# Editing a minibinder against tRNA_anti-like

The target is tRNA_anti-like from Flavobacteriales bacterium.

Target sequence: MKRIIFILVLAGGLLGGWYAWSEYNRRPEGASDAAVAHALSATELIAAFEADEQGALNRFSDGVLQVNGELIEVEDQGEKVNLHLTGEGPMSRVTCEFDAASAPTVEPGEQLTIKGFCAGFTGFDVILQRCALAE

Starting binder: SIEELLEKFKDPNGASKDPKKNVKAFKSGARGVLRELRKVLKSKKLSKKEKLENVLKLINVLRGMYFRYQDNPKIMRMLKKLVRKVKKLIAQN

Modelled complex:
């Protein structure tokens, strides 16, 4: 009797500890680890948001976007680096936010394919976060 | 000036821990953006190319505000209104 109760208490403690440790270690999934839900050009992505911002948010918020476009600017913001892809005109971009530690070494003028999660629309830019270069 | 606005909102981690200071800073910045935009659009000295360049800098200020305050719903609602007004002014010119 005492041995069975002791085993159950230990098992409960181990399961509770494993559950708490598992919950504590849960991290948001980065774009490089996820299957691509949508693939389109930077121009097409901006056009979708300009036509129907709420419809585009609903469509593109369900997974990783793979976006191709020409890099026009690298913006260092300390912990983050923003890679800006060319839009339809000079006012709009796809702004791709990378962690500085994982930001690629690239130059304006390069054609890039970037994976990221849609975070929103500024009215001028579509914002992607947790970005990575596509392989 | 445009350069002062750019520098002011450059750092996405520059938000204050005091919510009142963030609202005050945003409102001051928003008035500055509209003031500078009206100056650029009304200028008789600037070429069409120079006007576009300055408008693009002001759009960069708006990007900085977005990244700094994106977790603050009150400021984000005000920013959306500011962006609509900026788009309207640009479209009129």
């Amino acid at each position: 009797m005492k041995r069975i109760i002791f085993i159950l208490v230990l098992a409960g403690g181990l399961l509770g500890g494993w559950y708490a440790w598992s919950e504590y270690n849960r991290r948001p999934e980065g774009a490089s680890d996820a299957a691509v839900a949508h693939a389109l050009s930077a121009t097409e992505l901006i056009a979708a948001f300009e036509a129907d911002e709420q419809g585009a948010l609903n469509r593109f918020s369900d997974g990783v976007l793979q976006v191709n476009g020409e890099l026009i600017e690298v913006e260092d913001q300390g912990e983050k680096v923003n890679l800006h892809l060319t839009g339809e005109g000079p006012m709009s971009r796809v702004t791709c936010e990378f962690d500085a530690a994982s930001a690629p070494t690239v130059e304006p003028g390069e054609q890039l394919t970037i994976k990221g999660f849609c975070a929103g629309f500024t009215g001028f830019d579509v914002i992607l976060q947790r970005c990575a270069l596509a392989e | 000036s445009i350069e002062e606005l750019l520098e002011k909102f450059k750092d996405p981690n520059g938000a204050s821990k005091d919510p009142k200071k963030n609202v005050k800073a945003f409102k001051s910045g928003a008035r500055g953006v509209l003031r500078e935009l009206r100056k650029v659009l009304k200028s008789k000295k600037l070429s069409k190319k120079e006007k576009l360049e300055n408008v693009l800098k002001l759009i960069n200020v708006l990007r900085g505000m977005y990244f700094r305050y994106q977790d603050n719903p009150k400021i984000m609602r005000m920013l959306k209104k500011l962006v609509r007004k900026v788009k309207k002014l640009i479209a009129q010119n």

All structures and effects on binding described here are computed predictions, not laboratory measurements.

## L56Y

Binder L56, in helix 3, rests against target P90 and M91. Replacing it with tyrosine is predicted to be harmful, so the starting design stays. The mutant cannot be placed on the target with confidence; the ring may be too bulky for this spot.

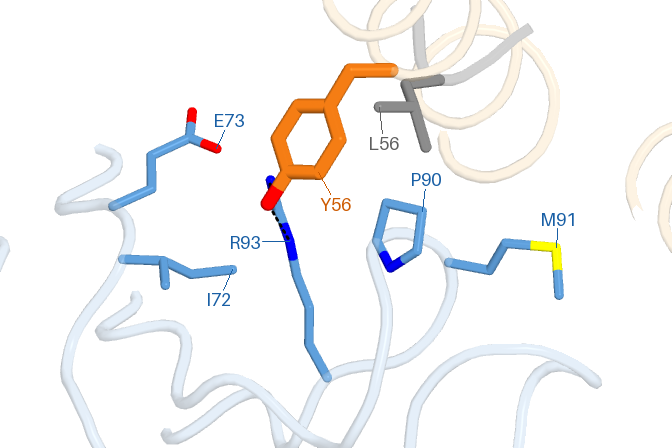
L56Y near target P90 and M91, with the old side chain gray, the new one orange and target residues blue. In every panel, a dashed line is a polar contact in that particular model; the text goes by what most predictions agree on, which may be fewer bonds.

## Q70R

Q70 lies in a binder loop and has no steady contact with the target. The calculation favors arginine here, and this mutant becomes the best design so far. R70 forms a salt bridge with target E97, probably because it supplies the reach and positive charge that glutamine lacks.

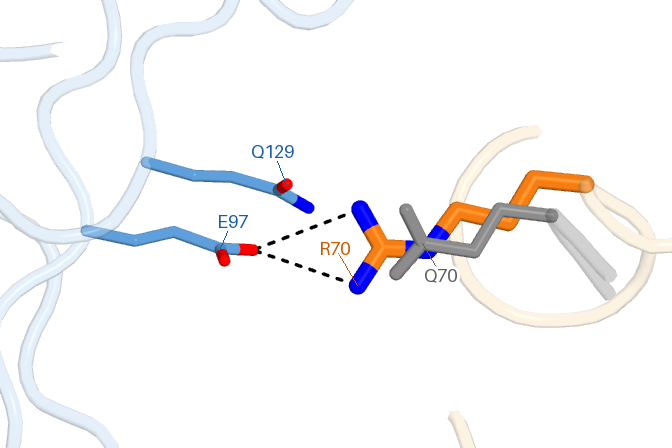
Q70R with target E97 and Q129.

## V23L

Binder V23, in helix 2, has no lasting target partner. Leucine is predicted to be harmless but brings no gain, and is not kept. It also stays out of the interface, which likely explains the tie.

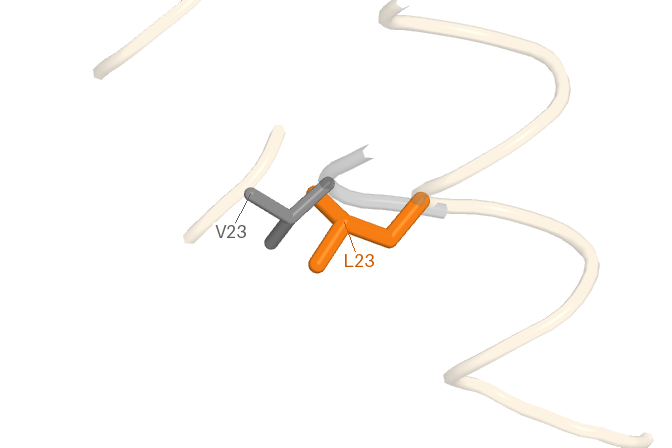
V23L, with no target residue near enough to draw.

## L56Y with R70 in place

Tyrosine again replaces binder L56, which touches target P90 and M91, now in the design carrying Q70R. The mutant is predicted to bind more weakly and is dropped. Y56 only grazes P90 and loses M91, suggesting that the ring fits this surface less well than leucine.

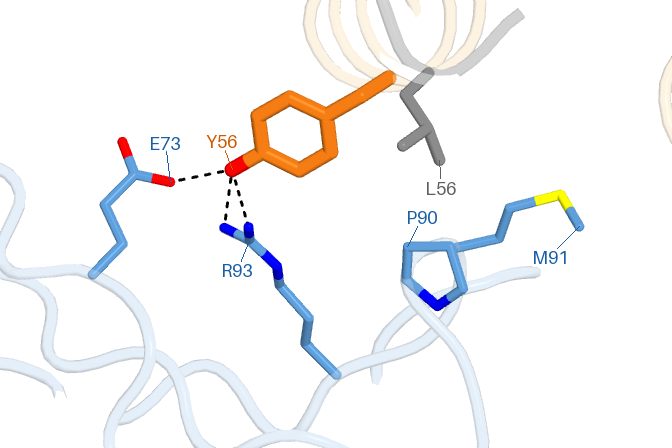
L56Y with target E73, P90, M91 and R93.

## I59V + F67R

In binder helix 3, I59 lies against target M91 and F124, while F67 only brushes target N82, T95, E97 and I127. Together, the edits leave predicted binding about the same, and neither is kept. V59 retains F124 but loses M91, and R67 makes a salt bridge with target E75. A polar gain may offset a packing loss, though neither edit is tested alone.

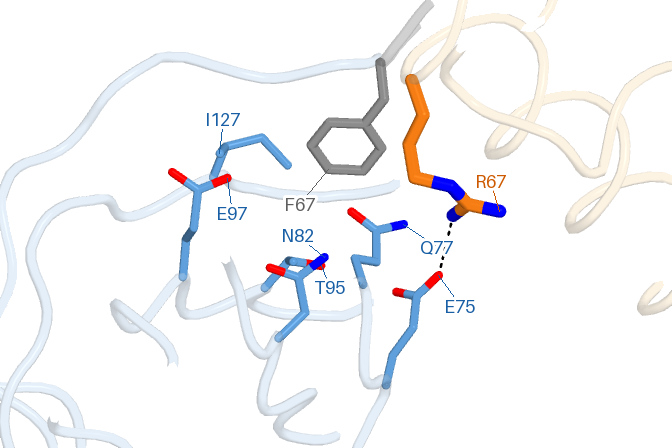
F67R with target E75, N82, E97 and I127.

## R63Y

Binder R63, in helix 3, forms a salt bridge with target D125 but sits against the like charge of target R93. Tyrosine is predicted to be harmless, with no advantage, so R63 stays. Y63 hydrogen-bonds to target E75 and N82 and touches H84 and T95. Elsewhere, binder F67 gains contact with target I127, while binder K80 loses its salt bridge to target E53. These exchanges appear to balance.

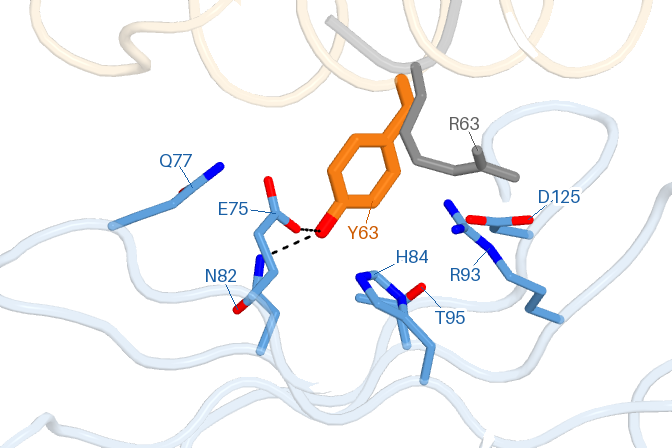
R63Y with target E75, N82, R93 and D125.

## P12V

P12, in a binder loop, leans on target Q77. Changing it to valine makes no clear difference to the calculation, and proline is retained. V12 touches the same glutamine, so either small nonpolar side chain seems adequate.

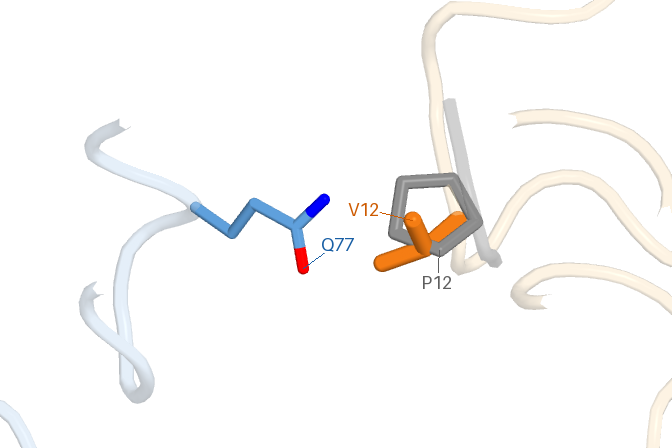
P12V beside target Q77.

## A25I + L56V

Binder A25, in helix 2, has no regular target contact, whereas L56 meets target P90 and M91. The pair of edits is predicted to be helpful, and both are carried forward. I25 remains out of contact, and V56 keeps only P90, so the contacts do not explain the gain. Isoleucine might improve packing within the binder, or the smaller valine might let helix 3 settle better, but neither can be credited separately.

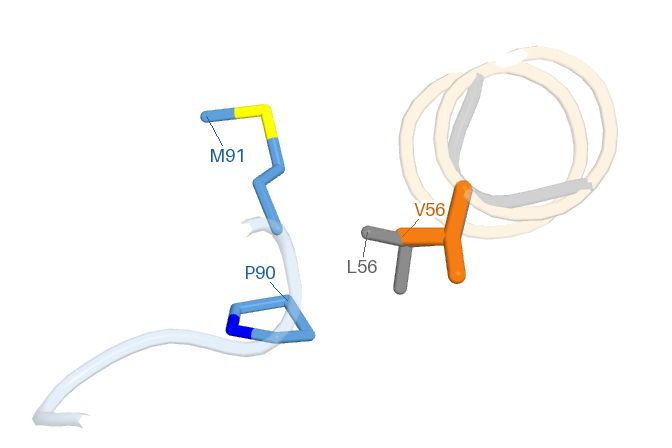
L56V near target P90 and M91, with the old binder laid onto the new pose.

## L52M + R70T

Binder L52, in helix 3, touches target P90, and binder R70 pairs with target E97. This mutant is disfavored by the calculation and discarded. M52 reaches target M91 as well as P90, but T70 loses the salt bridge. Binder I90 also gains contact with target M91, while binder F67 loses target Q77. The missing charge pair is a plausible cause given the Q70R result, although methionine may contribute.

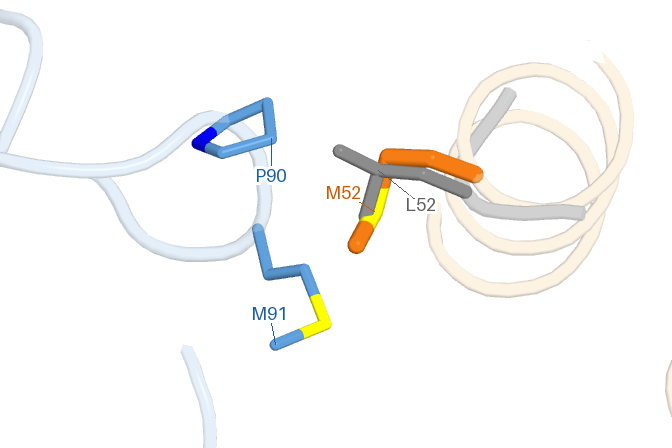
L52M with target P90 and M91.

## R77K

Binder R77, in helix 4, makes no persistent contact with the target. Lysine is predicted to be neutral and is not adopted. K77 finds no partner either, and preserving the positive charge probably leaves little changed.

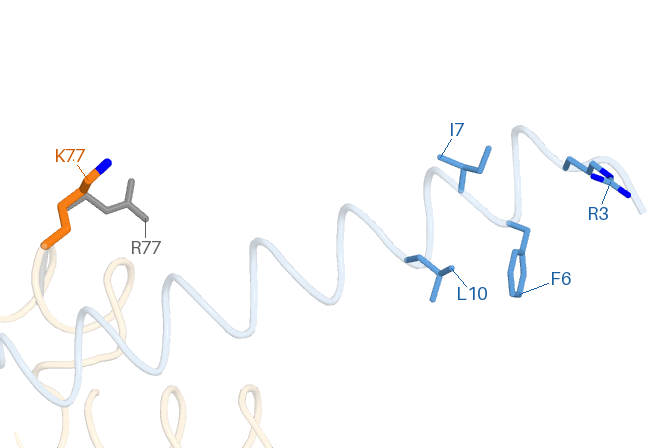
R77K with target R3, F6, I7 and L10.

## K87L

Binder K87, in helix 4, lies along target G123 and F124 and hydrogen-bonds to the G123 backbone. With leucine there, the design is predicted to bind far more weakly, so lysine stays. No reliable bound arrangement emerges. Leucine is shorter and its side chain cannot donate a hydrogen bond, so the edit likely removes an important anchor.

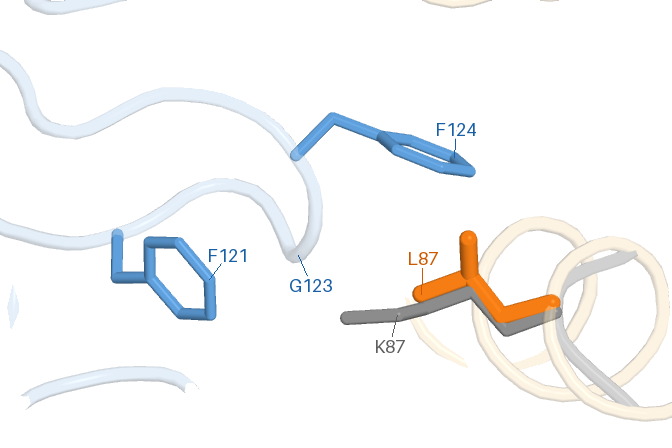
K87L laid onto the earlier design's pose, near target F121, G123 and F124.

## L62A + R77S

Binder L62, in helix 3, contacts target F124, while binder R77 has no steady partner. The combination is predicted to be harmful and is set aside. Neither new residue holds a target contact. Lost hydrophobic cover for F124 is the likelier cause, but removing the charge at position 77 could also matter, since R77K preserves it.

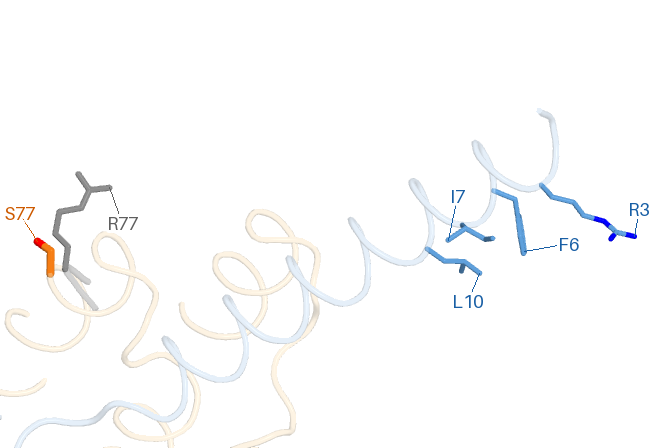
R77S with target R3, F6, I7 and L10.

## V83T

Binder V83, in helix 4, sits against target G123 and F124. The threonine mutant is predicted to bind more tightly and becomes the best design so far. T83 keeps both contacts, binder K80 gains a hydrogen bond to the backbone of target F121, and binder I90 now meets target M91. Threonine resembles valine in shape but is more polar, and may subtly reseat helix 4 beside the target backbone.

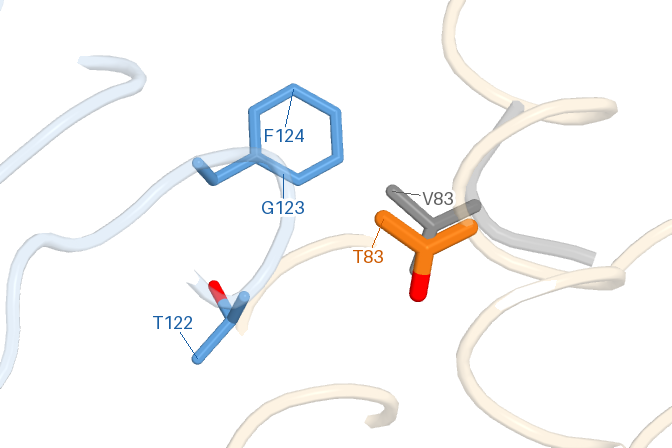
V83T with target T122, G123 and F124.

## K87R

Arginine replaces binder K87, the partner of target G123 and F124. The calculation disfavors the edit, and it is not kept. R87 preserves the backbone hydrogen bond and the F124 contact, and even adds a salt bridge with target E50. The contacts alone do not explain the loss; perhaps the broad guanidinium group fits less well than lysine's compact amine.

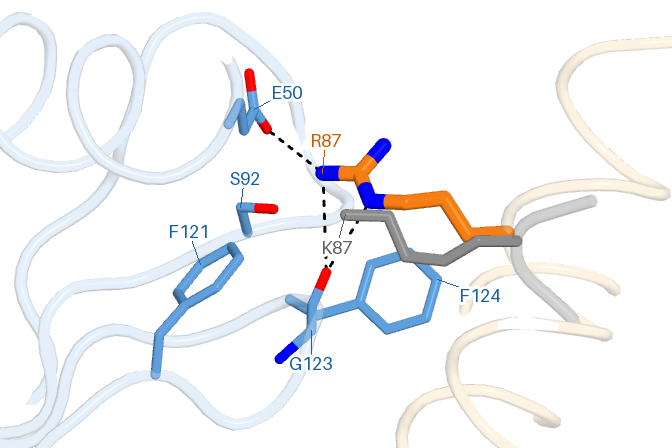
K87R with target E50, G123 and F124.

## F67Y

In the best design so far, binder F67 rests on target Q77. Adding a hydroxyl to make tyrosine is predicted to be harmless but no better, so F67 remains. Y67 keeps Q77 and hydrogen-bonds to target N82, while binder P12 and Y66 lose contact with target Q77 and I127, respectively. Those losses may cancel the new bond.

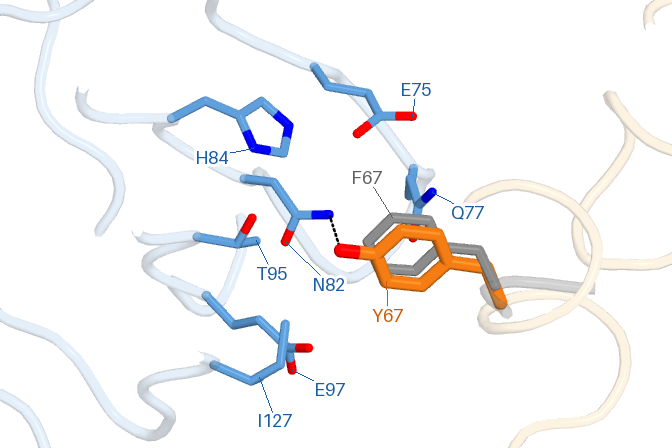
F67Y with target Q77, N82 and I127.

## L52Y

Binder L52, which contacts target P90, becomes tyrosine. This edit is predicted to be very harmful and is rejected. Y52 touches both P90 and M91 of the target, so lost contact at this position is not the explanation. Methionine also reaches M91 in a disfavored mutant, hinting that longer side chains here disturb the seating of helix 3.

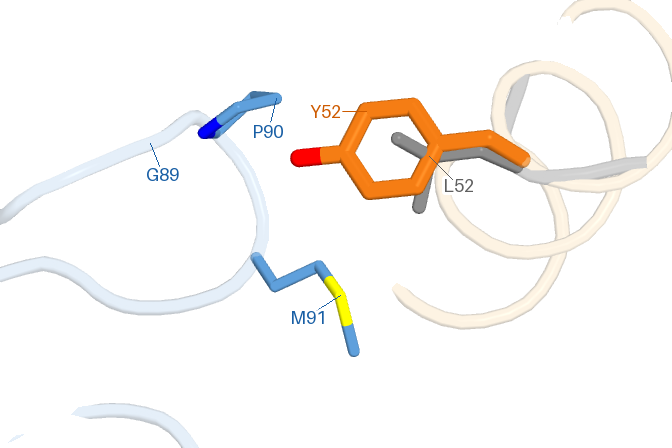
L52Y near target G89, P90 and M91, with the old binder laid onto the new pose.

## V55A + K87I

Binder V55, in helix 3, just skims target M91, while binder K87 engages target G123 and F124. Weaker binding is predicted for this mutant, and neither edit is retained. A55 has no steady contact; I87 still touches both target residues but lacks the backbone hydrogen bond. The result fits a need for both lysine's shape and its amine, although V55A may share the blame.

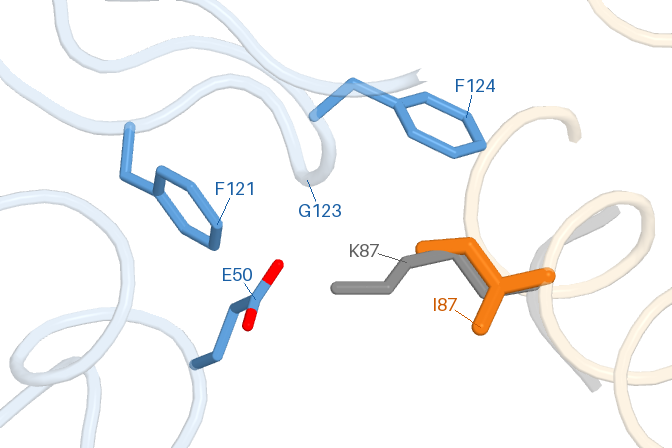
K87I with target E50, F121, G123 and F124.

## L79N

Binder L79, in helix 4, has no sustained contact with the target. Asparagine is strongly disfavored by the calculation, so leucine stays. N79 has no target partner either, leaving the result unexplained by contacts. A polar amide may destabilize the hydrophobic packing that holds the binder's helices in place.

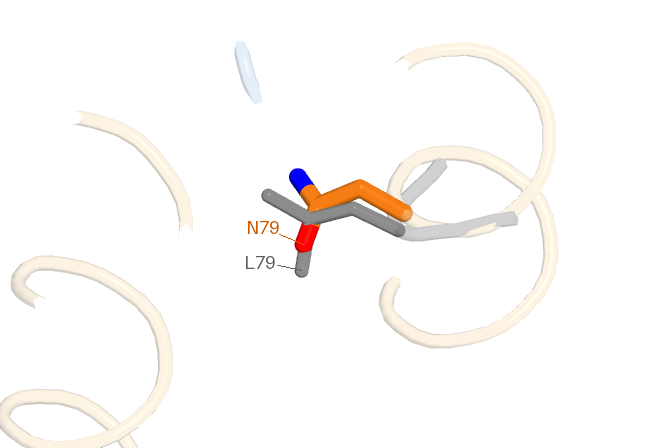
L79N, with no target residue within drawing range.

## The final design and what the target wants

The overall best design carries A25I + L56V + Q70R + V83T. The calculation favors it by a large margin over the start, and its interface is predicted with confidence.

Final binder: SIEELLEKFKDPNGASKDPKKNVKIFKSGARGVLRELRKVLKSKKLSKKEKLENVVKLINVLRGMYFRYRDNPKIMRMLKKLTRKVKKLIAQN

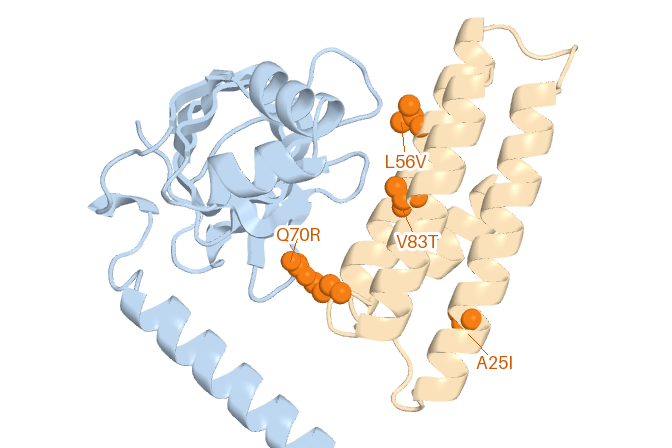
The final complex, with the target pale blue, the binder pale orange and side chains that differ from the start as orange spheres.

The predictions favor a binder that covers target P90, M91 and F124 with moderately sized aliphatic side chains. Binder L52 and V56 meet P90, I59 and I90 span M91 and F124, and L62 and V86 add further cover for F124. Tyrosine is disfavored at binder positions 52 and 56, as is the mutant that includes shortening L62 to alanine.

Around this patch, the favored polar residues are arginine at binder position 70 for target E97, threonine at 83 beside target G123, and lysine at 87 for the G123 backbone, where even arginine falls short. Binder K80 also engages target E53 and the F121 backbone, and binder Y66 covers target T122 and I127, though neither position is edited. Binder positions 12, 63 and 67 accept the alternatives tried, without predicted gain.

Finally, the predictions favor keeping leucine over polar asparagine at binder position 79, probably to support the fold. They also caution against choosing an edit only because it adds a hydrogen bond or salt bridge, since several such mutants bring no improvement.